# Side-chain replacements in a nanobody against Gemella Mini-ribonuclease 3

The helical site on Mini-ribonuclease 3 from Gemella posed a mixed chemical problem. Methionines and aromatic rings lay among glutamates, lysines and arginine, so a binder had to cover greasy surface while accommodating charges of both signs. All structures and effects on binding described here were computed, and none was measured.

Target sequence, possibly a single domain of the protein: MEKAITFKFTEKNFDNPKQMQALTLAYIGDSIYDIISREYIMKHHLGKINDLHHTVSTIVSARAQARFMMYLLEENFLTEEEKKIYNRAKNQKNNSKAKNSSIMEYKLATGLEAVFGYLYLEKNFERLEEMFNHIIKFYEKKQ

Starting nanobody: DVQLQASGGGSVQAGGSLRLSCVASQNISSFLSIGWYRQVPGSQRERVALIIDDAPLYAGSVEGRFTISRDNAKNSIYLQMNNLKPEDSAVYYCRAIDLNEYWGQGTQVTVSS

Predicted complex (target, then binder):
């Protein structure tokens, strides 16, 4: 079951995700987080496709990701290594337009995605699931 | 620069109630997070109650006894503290986060046995 789906381009392991650039980790993390979120929604919300799109945006939007990252930080839920990944992603050089609240949301969201990308590339699926489940506890209390 | 003005602290006996208020100098709906922390001397500040994305988040020790609320028209948040216990004695701080982190001045809550 660990390799139920195998693609030739996914058969290669990455040597050292810890040292990968933070935005590269966020690049893959965006997709991993999105897939996990959509699967969760499909399992817990039966409805029309438009309802699924709206529901997914409450979990995958930059605003939602930023709020979830703040929750994880307030719960002191991240390991020290995960905090390092988050901080590198959050502090990546952006353009000089970082003067509005949407930039802070972007930085927090990018940090969350980098942590998810890191855990995915490390093949630490147990921790990945644990982190997503913790986020969902907060999300479900809001509902 | 954001100003946070906390009030409502005081002394009460165990089982009593207090209501803390925090008034912000700007629209509180613009903050990513806003709420209350408390600190006992010699310890780190700990979360009491805060609002993230319109959802309240409570410390386990206060859940069911404390209620955080928000009044956007008055740029204010409140902490209704019921059934107070001596272990709730602390300095309570209002905090808000947008691009920066802002702290109000503390207000002392003292609960006597």
């Amino acid at each position: 079951m660990e390799k139920a789906i195998t693609f030739k381009f996914t058969e290669k392991n990455f040597d050292n995700p810890k040292q990968m650039q933070a935005l590269t980790l966020a690049y893959i993390g965006d997709s991993i987080y999105d897939i996990i979120s959509r699967e969760y929604i499909m399992k817990h919300h039966l409805g029309k496709i438009n309802d699924l799109h709206h529901t997914v945006s409450t979990i995958v939007s930059a605003r939602a990701q930023a709020r979830f990252m703040m929750y994880l930080l307030e719960e002191n839920f991240l390991t020290e290594e995960e905090k390092k990944i988050y901080n590198r992603a959050k502090n990546q050089k952006n353009n000089s337009k970082a003067k509005n609240s949407s930039i802070m949301e972007y930085k927090l969201a990018t940090g969350l995605e980098a942590v998810f990308g890191y855990l995915y590339l490390e093949k630490n699926f147990e921790r990945l699931e644990e982190m997503f489940n913790h986020i969902i506890k907060f999300y479900e209390k809001k509902q | 620069d954001v100003q946070l003005q906390a009030s409502g602290g005081g002394s009460v006996q165990a089982g009593g109630s207090l209501r803390l208020s925090c008034v912000a100098s700007q629209n509180i709906s613009s903050f990513l997070s806003i709420g209350w922390y408390r600190q006992v001397p010699g310890s780190q500040r700990e979360r009491v109650a805060l609002i993230i994305d319109d959802a309240p988040l409570y410390a386990g020790s206060v859940e069911g006894r404390f209620t955080i609320s928000r009044d956007n028209a008055k740029n204010s948040i409140y902490l209704q503290m019921n059934n107070l216990k001596p272990e709730d004695s602390a300095v309570y701080y209002c905090r808000a986060i947008d691009l920066n982190e802002y702290w109000g001045q503390g207000t002392q809550v003292t609960v006597s046995s």

Numbering is sequential along each chain, with no antibody scheme applied. Initially, the binder's CDR1 and CDR3 lay against target M70 and M104, and its CDR2 against Y71, F138 and K142. Binder R95 and R47 formed salt bridges with target E74 and E75, respectively. Each mutant was made from the best design so far and compared with it.

## S33H

S33H in CDR1 reduced predicted binding. The serine had only grazed target M70, and the histidine mutant had no reliable pose. The ring may have been too bulky for this spot.

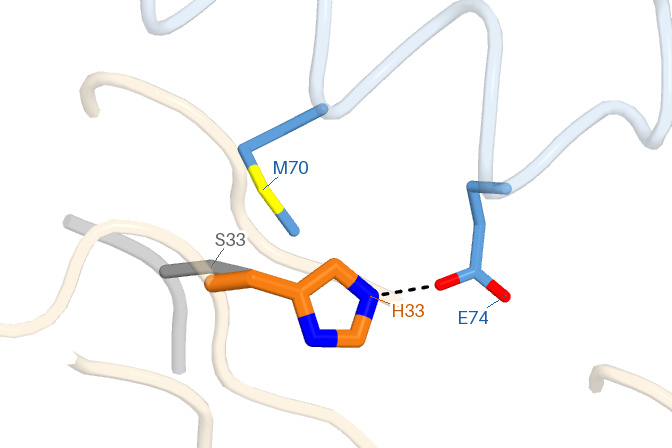
S33H near target M70 and E74, with the old side chain gray, the new one orange and target residues blue, as in all close-ups. Each close-up shows one of several predicted models, with close polar atoms joined by dashes; the description keeps to bonds found in a majority of the models.

## I52Q and R95K

I52Q in CDR2 with R95K in CDR3 left predicted binding about the same. The isoleucine's packing against target R67, Y71 and F138 gave way to a glutamine hydrogen bond with E74. The arginine's salt bridge to target E74 became a lysine hydrogen bond to the L73 backbone. The pose shifted and binder S33 also reached target E74, so new polar contacts may have offset the losses. Neither replacement was kept.

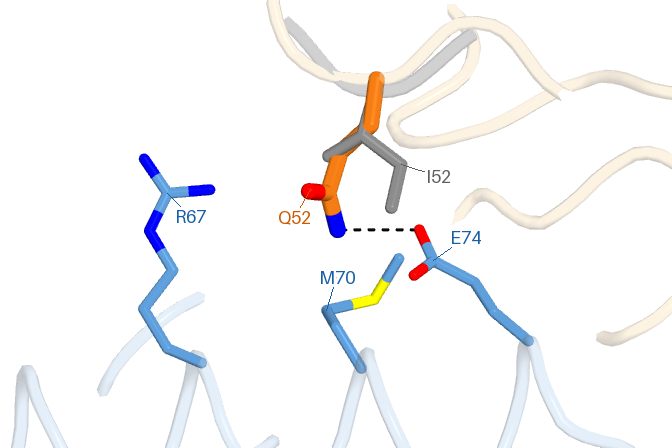
I52Q with target R67, M70 and E74, the old binder superimposed on the new pose.

## L50I and L99P

Pairing L50I in CDR2 with L99P in CDR3 made no appreciable difference to the prediction. Isoleucine rested on target E74 as leucine had, while proline held on to target M104 but lost N100. The starting design remained the best design so far.

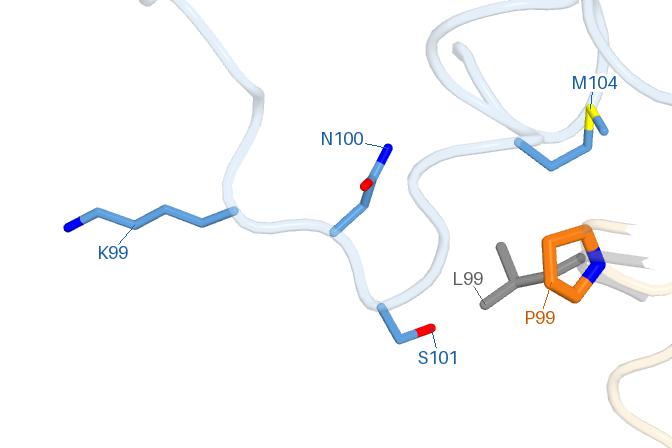
L99P beside target K99, N100, S101 and M104.

## A55V and L99Y

A55V in CDR2 together with L99Y gave a large predicted gain. Alanine had touched only target K142, whereas valine also reached F138 and K141, plausibly fitting between the ring and the lysines' hydrocarbon stems. Tyrosine kept the contact with target M104 but not N100, and binder I52 gained packing on target E74. The contacts suggested a role for valine, but neither replacement was tested alone. Both were carried forward.

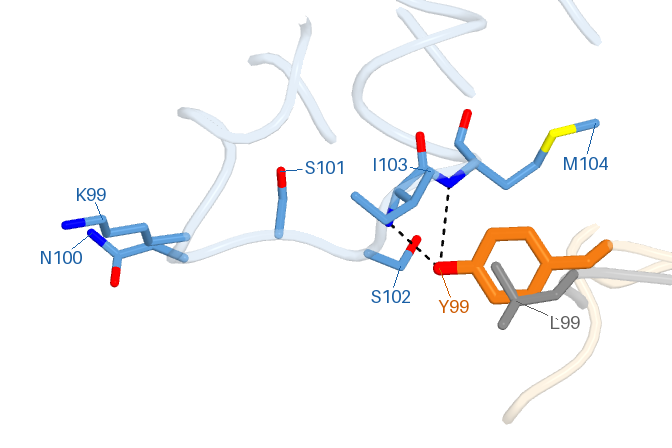
L99Y with target residues K99 through M104.

## L32K and L50F

The mutant combining L32K in CDR1 with L50F came out far behind in the prediction. The leucines had lain against target M70 and M104 (binder L32) and E74 (binder L50), and no dependable pose remained without them. A charge against the methionines or an oversized ring beside the glutamate could each have been responsible.

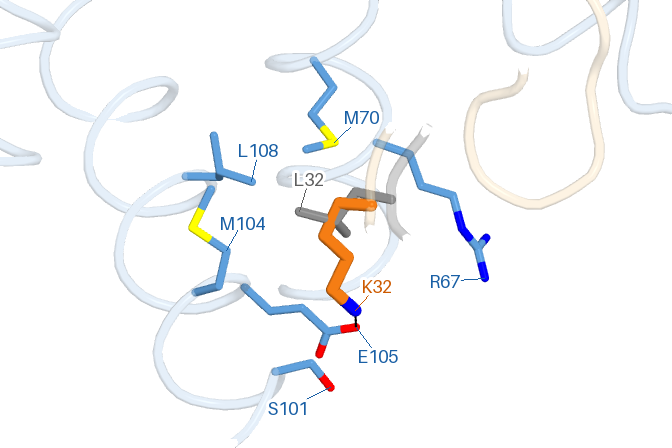
L32K among target R67, M70, S101, M104, E105 and L108.

## L50R

L50R was expected to reduce affinity sharply. Arginine preserved leucine's packing on target E74 and added a hydrogen bond to its backbone and salt bridges to E74 and E75. However, the binder's framework R47 lost its own bridge to target E75. The new arginine may have competed with an established partner, showing that extra salt bridges need not help. Leucine stayed.

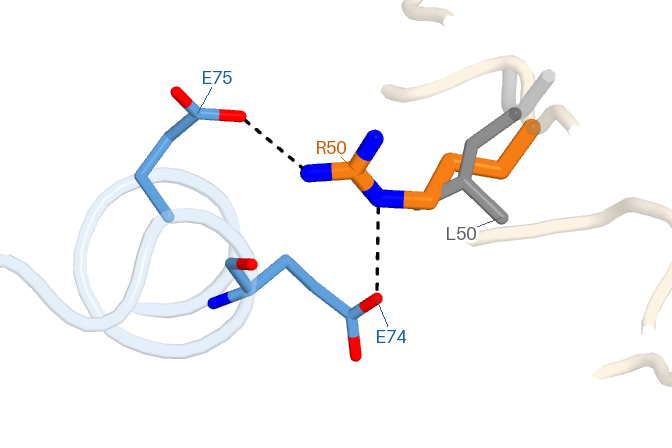
L50R next to target E74 and E75.

## I52V

Predicted binding was unchanged by I52V. Valine covered target M70, Y71, E74 and F138 just as isoleucine had, suggesting that the extra carbon was dispensable. Isoleucine was retained.

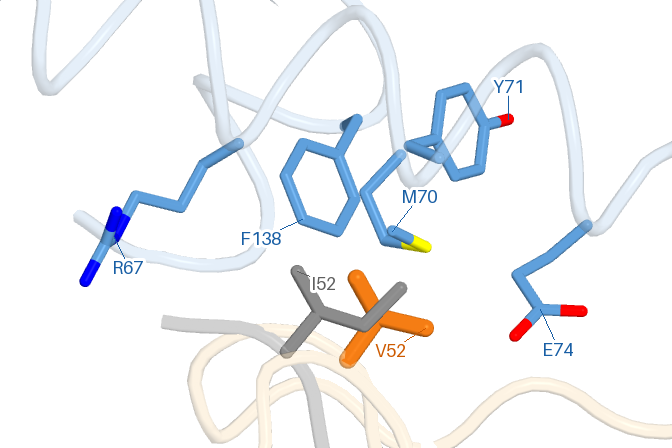
I52V with target R67, M70, Y71, E74 and F138.

## L32A and D98G

L32A with D98G in CDR3 produced a large predicted loss. Leucine had packed against target M70 and M104, but alanine merely brushed R67 and M70. Binder position 98 hardly touched target M104 in either form. Binder Y99 also lost target M104, and binder I52 lost target E74, so the pair seemed to loosen the wider interface.

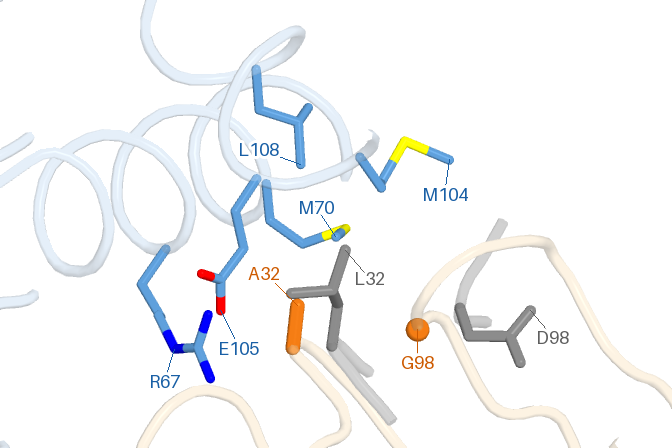
L32A and D98G with target R67, M70, M104, E105 and L108.

## V55Y

The predicted effect of V55Y was strongly negative. Tyrosine kept valine's contacts with target F138 and K141 but gave up K142, and binder I52 again left target E74. The ring was probably too large for a spot that suited a compact side chain.

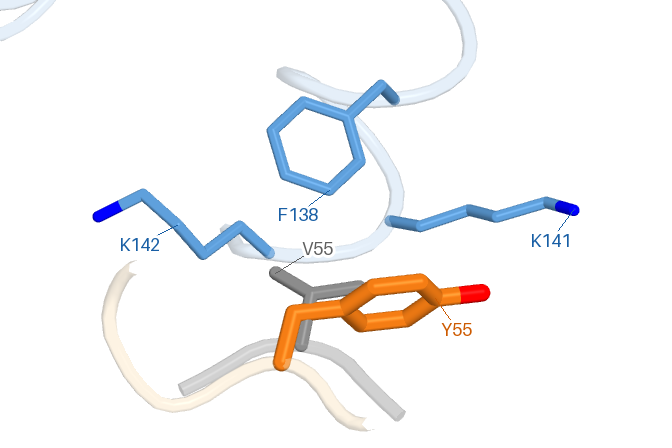
V55Y against target F138, K141 and K142.

## I97R

I97R in CDR3 improved predicted binding and became the best design so far. Arginine preserved isoleucine's packing on target M70 and added a salt bridge to E74. Its hydrocarbon stem and charged tip apparently suited this boundary between greasy and acidic surface, and unlike L50R it cost no existing bridge. Binder S33, D98 and Y99 also gained packing on target E74, M104 and K90, respectively.

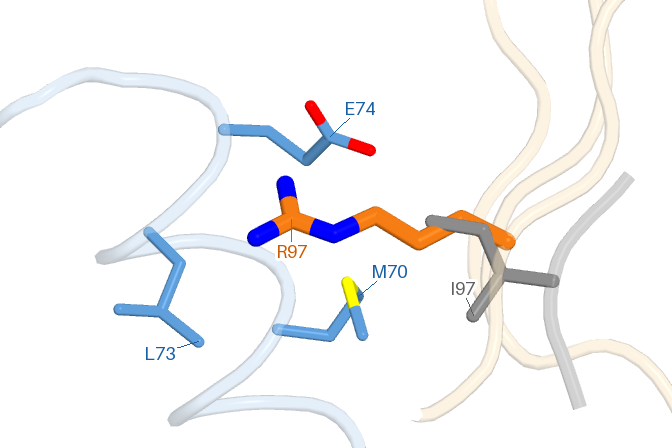
I97R with target M70, L73 and E74.

## S30D and Y99L

S30D in CDR1 with Y99L came out ahead in the prediction, and both were kept. Aspartate, like serine, barely reached target M104. The restored leucine retained tyrosine's contacts with target K90, M104 and K107 and added L108. A better aliphatic fit was plausible, though a longer-range effect of the new negative charge could not be excluded.

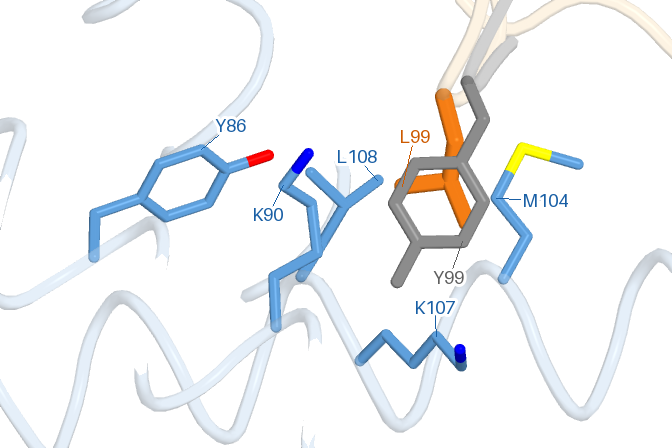
Y99L among target Y86, K90, M104, K107 and L108.

## S29Y

S29Y in CDR1 had a neutral predicted effect and was not adopted. Neither serine nor tyrosine made lasting contact with the target.

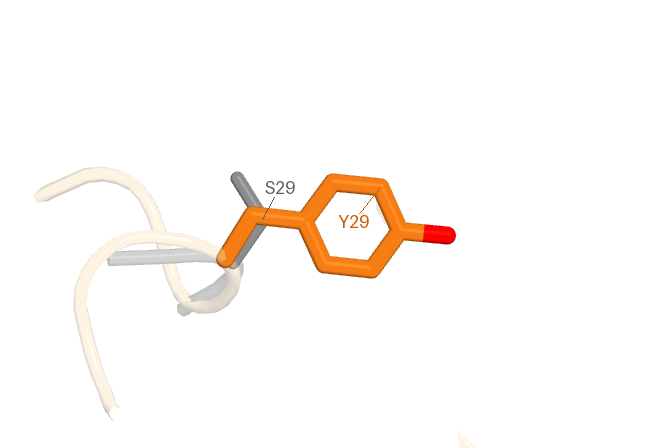
S29Y, with no target residue near enough to draw.

## L57F and D98G

L57F in CDR2 with D98G brought neither a predicted gain nor a loss. Phenylalanine extended leucine's contact with target Y71 to F138 and K141, while glycine weakened the contact with M104. The effects may have cancelled, or both may have been small. The pair was not kept.

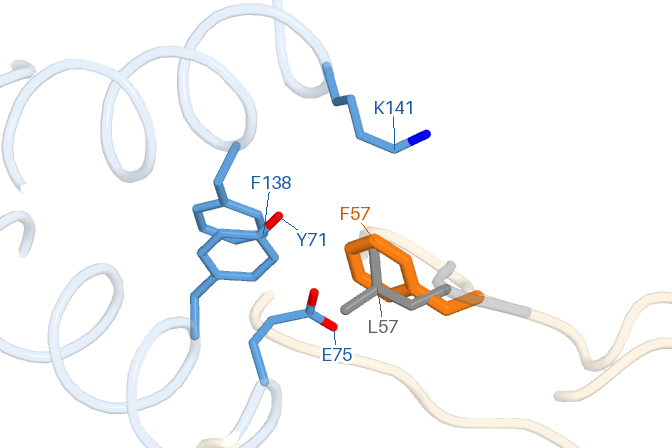
L57F with target Y71, E75, F138 and K141.

## L50I

On its own, L50I left predicted binding unchanged. Both isomers packed on target E74, consistent with tolerance for a medium aliphatic side chain. Leucine remained.

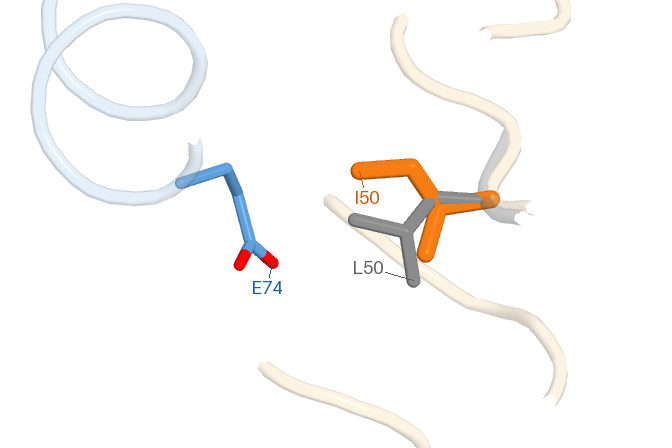
L50I beside target E74.

## R97Y

R97Y greatly reduced predicted binding. Tyrosine still lay on target M70 but lost arginine's packing and salt bridge with E74. Binder Y37 gained a hydrogen bond to that glutamate, while binder S33 lost its packing on target M70 and E74. Bulk evidently could not substitute for a flexible, positively charged side chain.

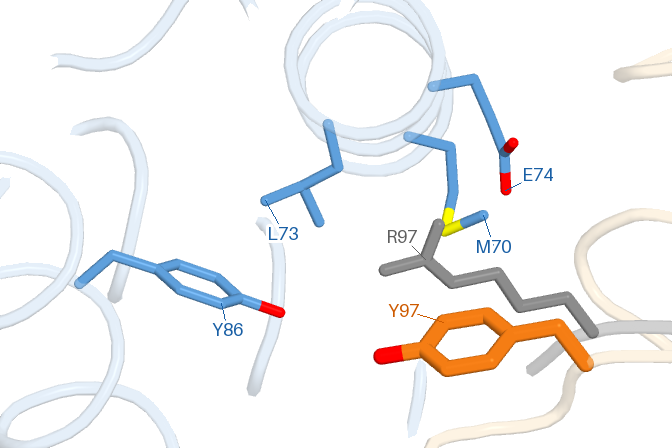
R97Y with target M70, L73, E74 and Y86.

## L57M

L57M came out level in the prediction and was not kept. Methionine rested on target Y71 as leucine had, suggesting little preference among hydrophobic shapes here.

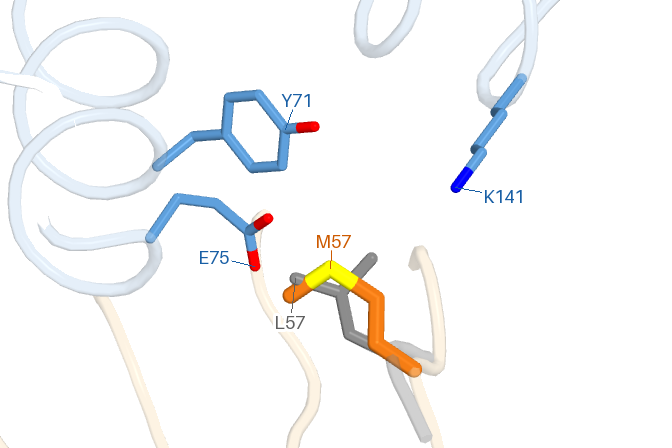
L57M near target Y71, E75 and K141.

## L32A and D98G on the updated binder

This time, L32A with D98G left predicted binding about the same. Alanine lost leucine's contacts with target R67 and L108 but still packed on M70 and M104, while glycine only skimmed the methionines. The same pair had caused a large predicted loss before the binder acquired D30, R97 and L99, which may together have steadied the interface. It was not carried forward.

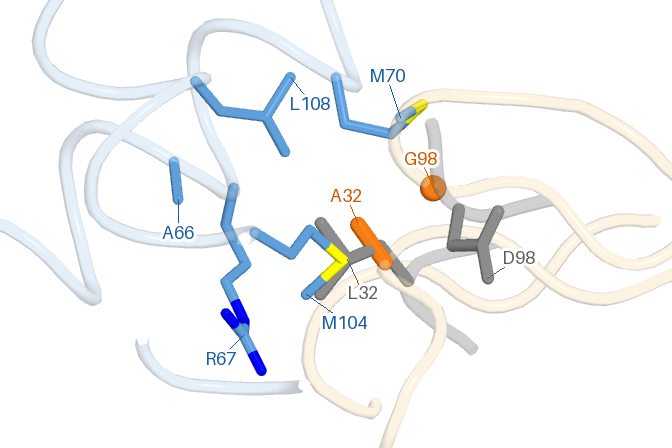
L32A and D98G with target A66, R67, M70, M104 and L108.

## The final design

The best design overall arose from the S30D and Y99L mutant. It differed from the start by S30D, A55V and I97R, came out far ahead of it in predicted binding, and had a confidently modelled interface.

Final nanobody: DVQLQASGGGSVQAGGSLRLSCVASQNISDFLSIGWYRQVPGSQRERVALIIDDVPLYAGSVEGRFTISRDNAKNSIYLQMNNLKPEDSAVYYCRARDLNEYWGQGTQVTVSS

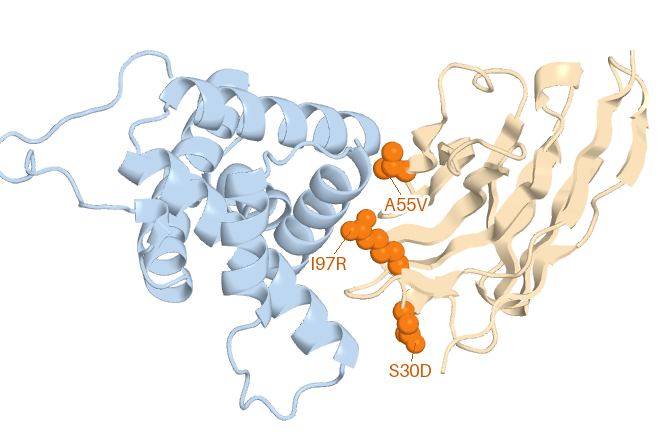
The final complex, with the target pale blue, the binder pale orange and side chains differing from the start as orange spheres.

## What the target wanted

The predictions favored hydrophobic cover with carefully placed charge. Binder L32 and L99 covered the surface around target M104 and L108, although the need for L32 depended on the rest of the binder. Isoleucine or valine at binder 52 suited target M70, Y71 and F138, and compact V55 fitted against F138, K141 and K142. Binder 50 accepted leucine or isoleucine, and 57 tolerated several hydrophobic side chains.

Target E74 was the polar hub, engaged by binder S33, R95 and R97, with arginine at 97 the clearest predicted gain from a single replacement. Binder R47 paired with target E75, and binder D53 with target R67 and K142, although neither was varied.

The predictions argued against histidine at binder 33, tyrosine at 55 or 97, arginine at 50, and L32K combined with L50F. Added contacts were not enough in themselves, and the favored side chains generally fitted without displacing their neighbors.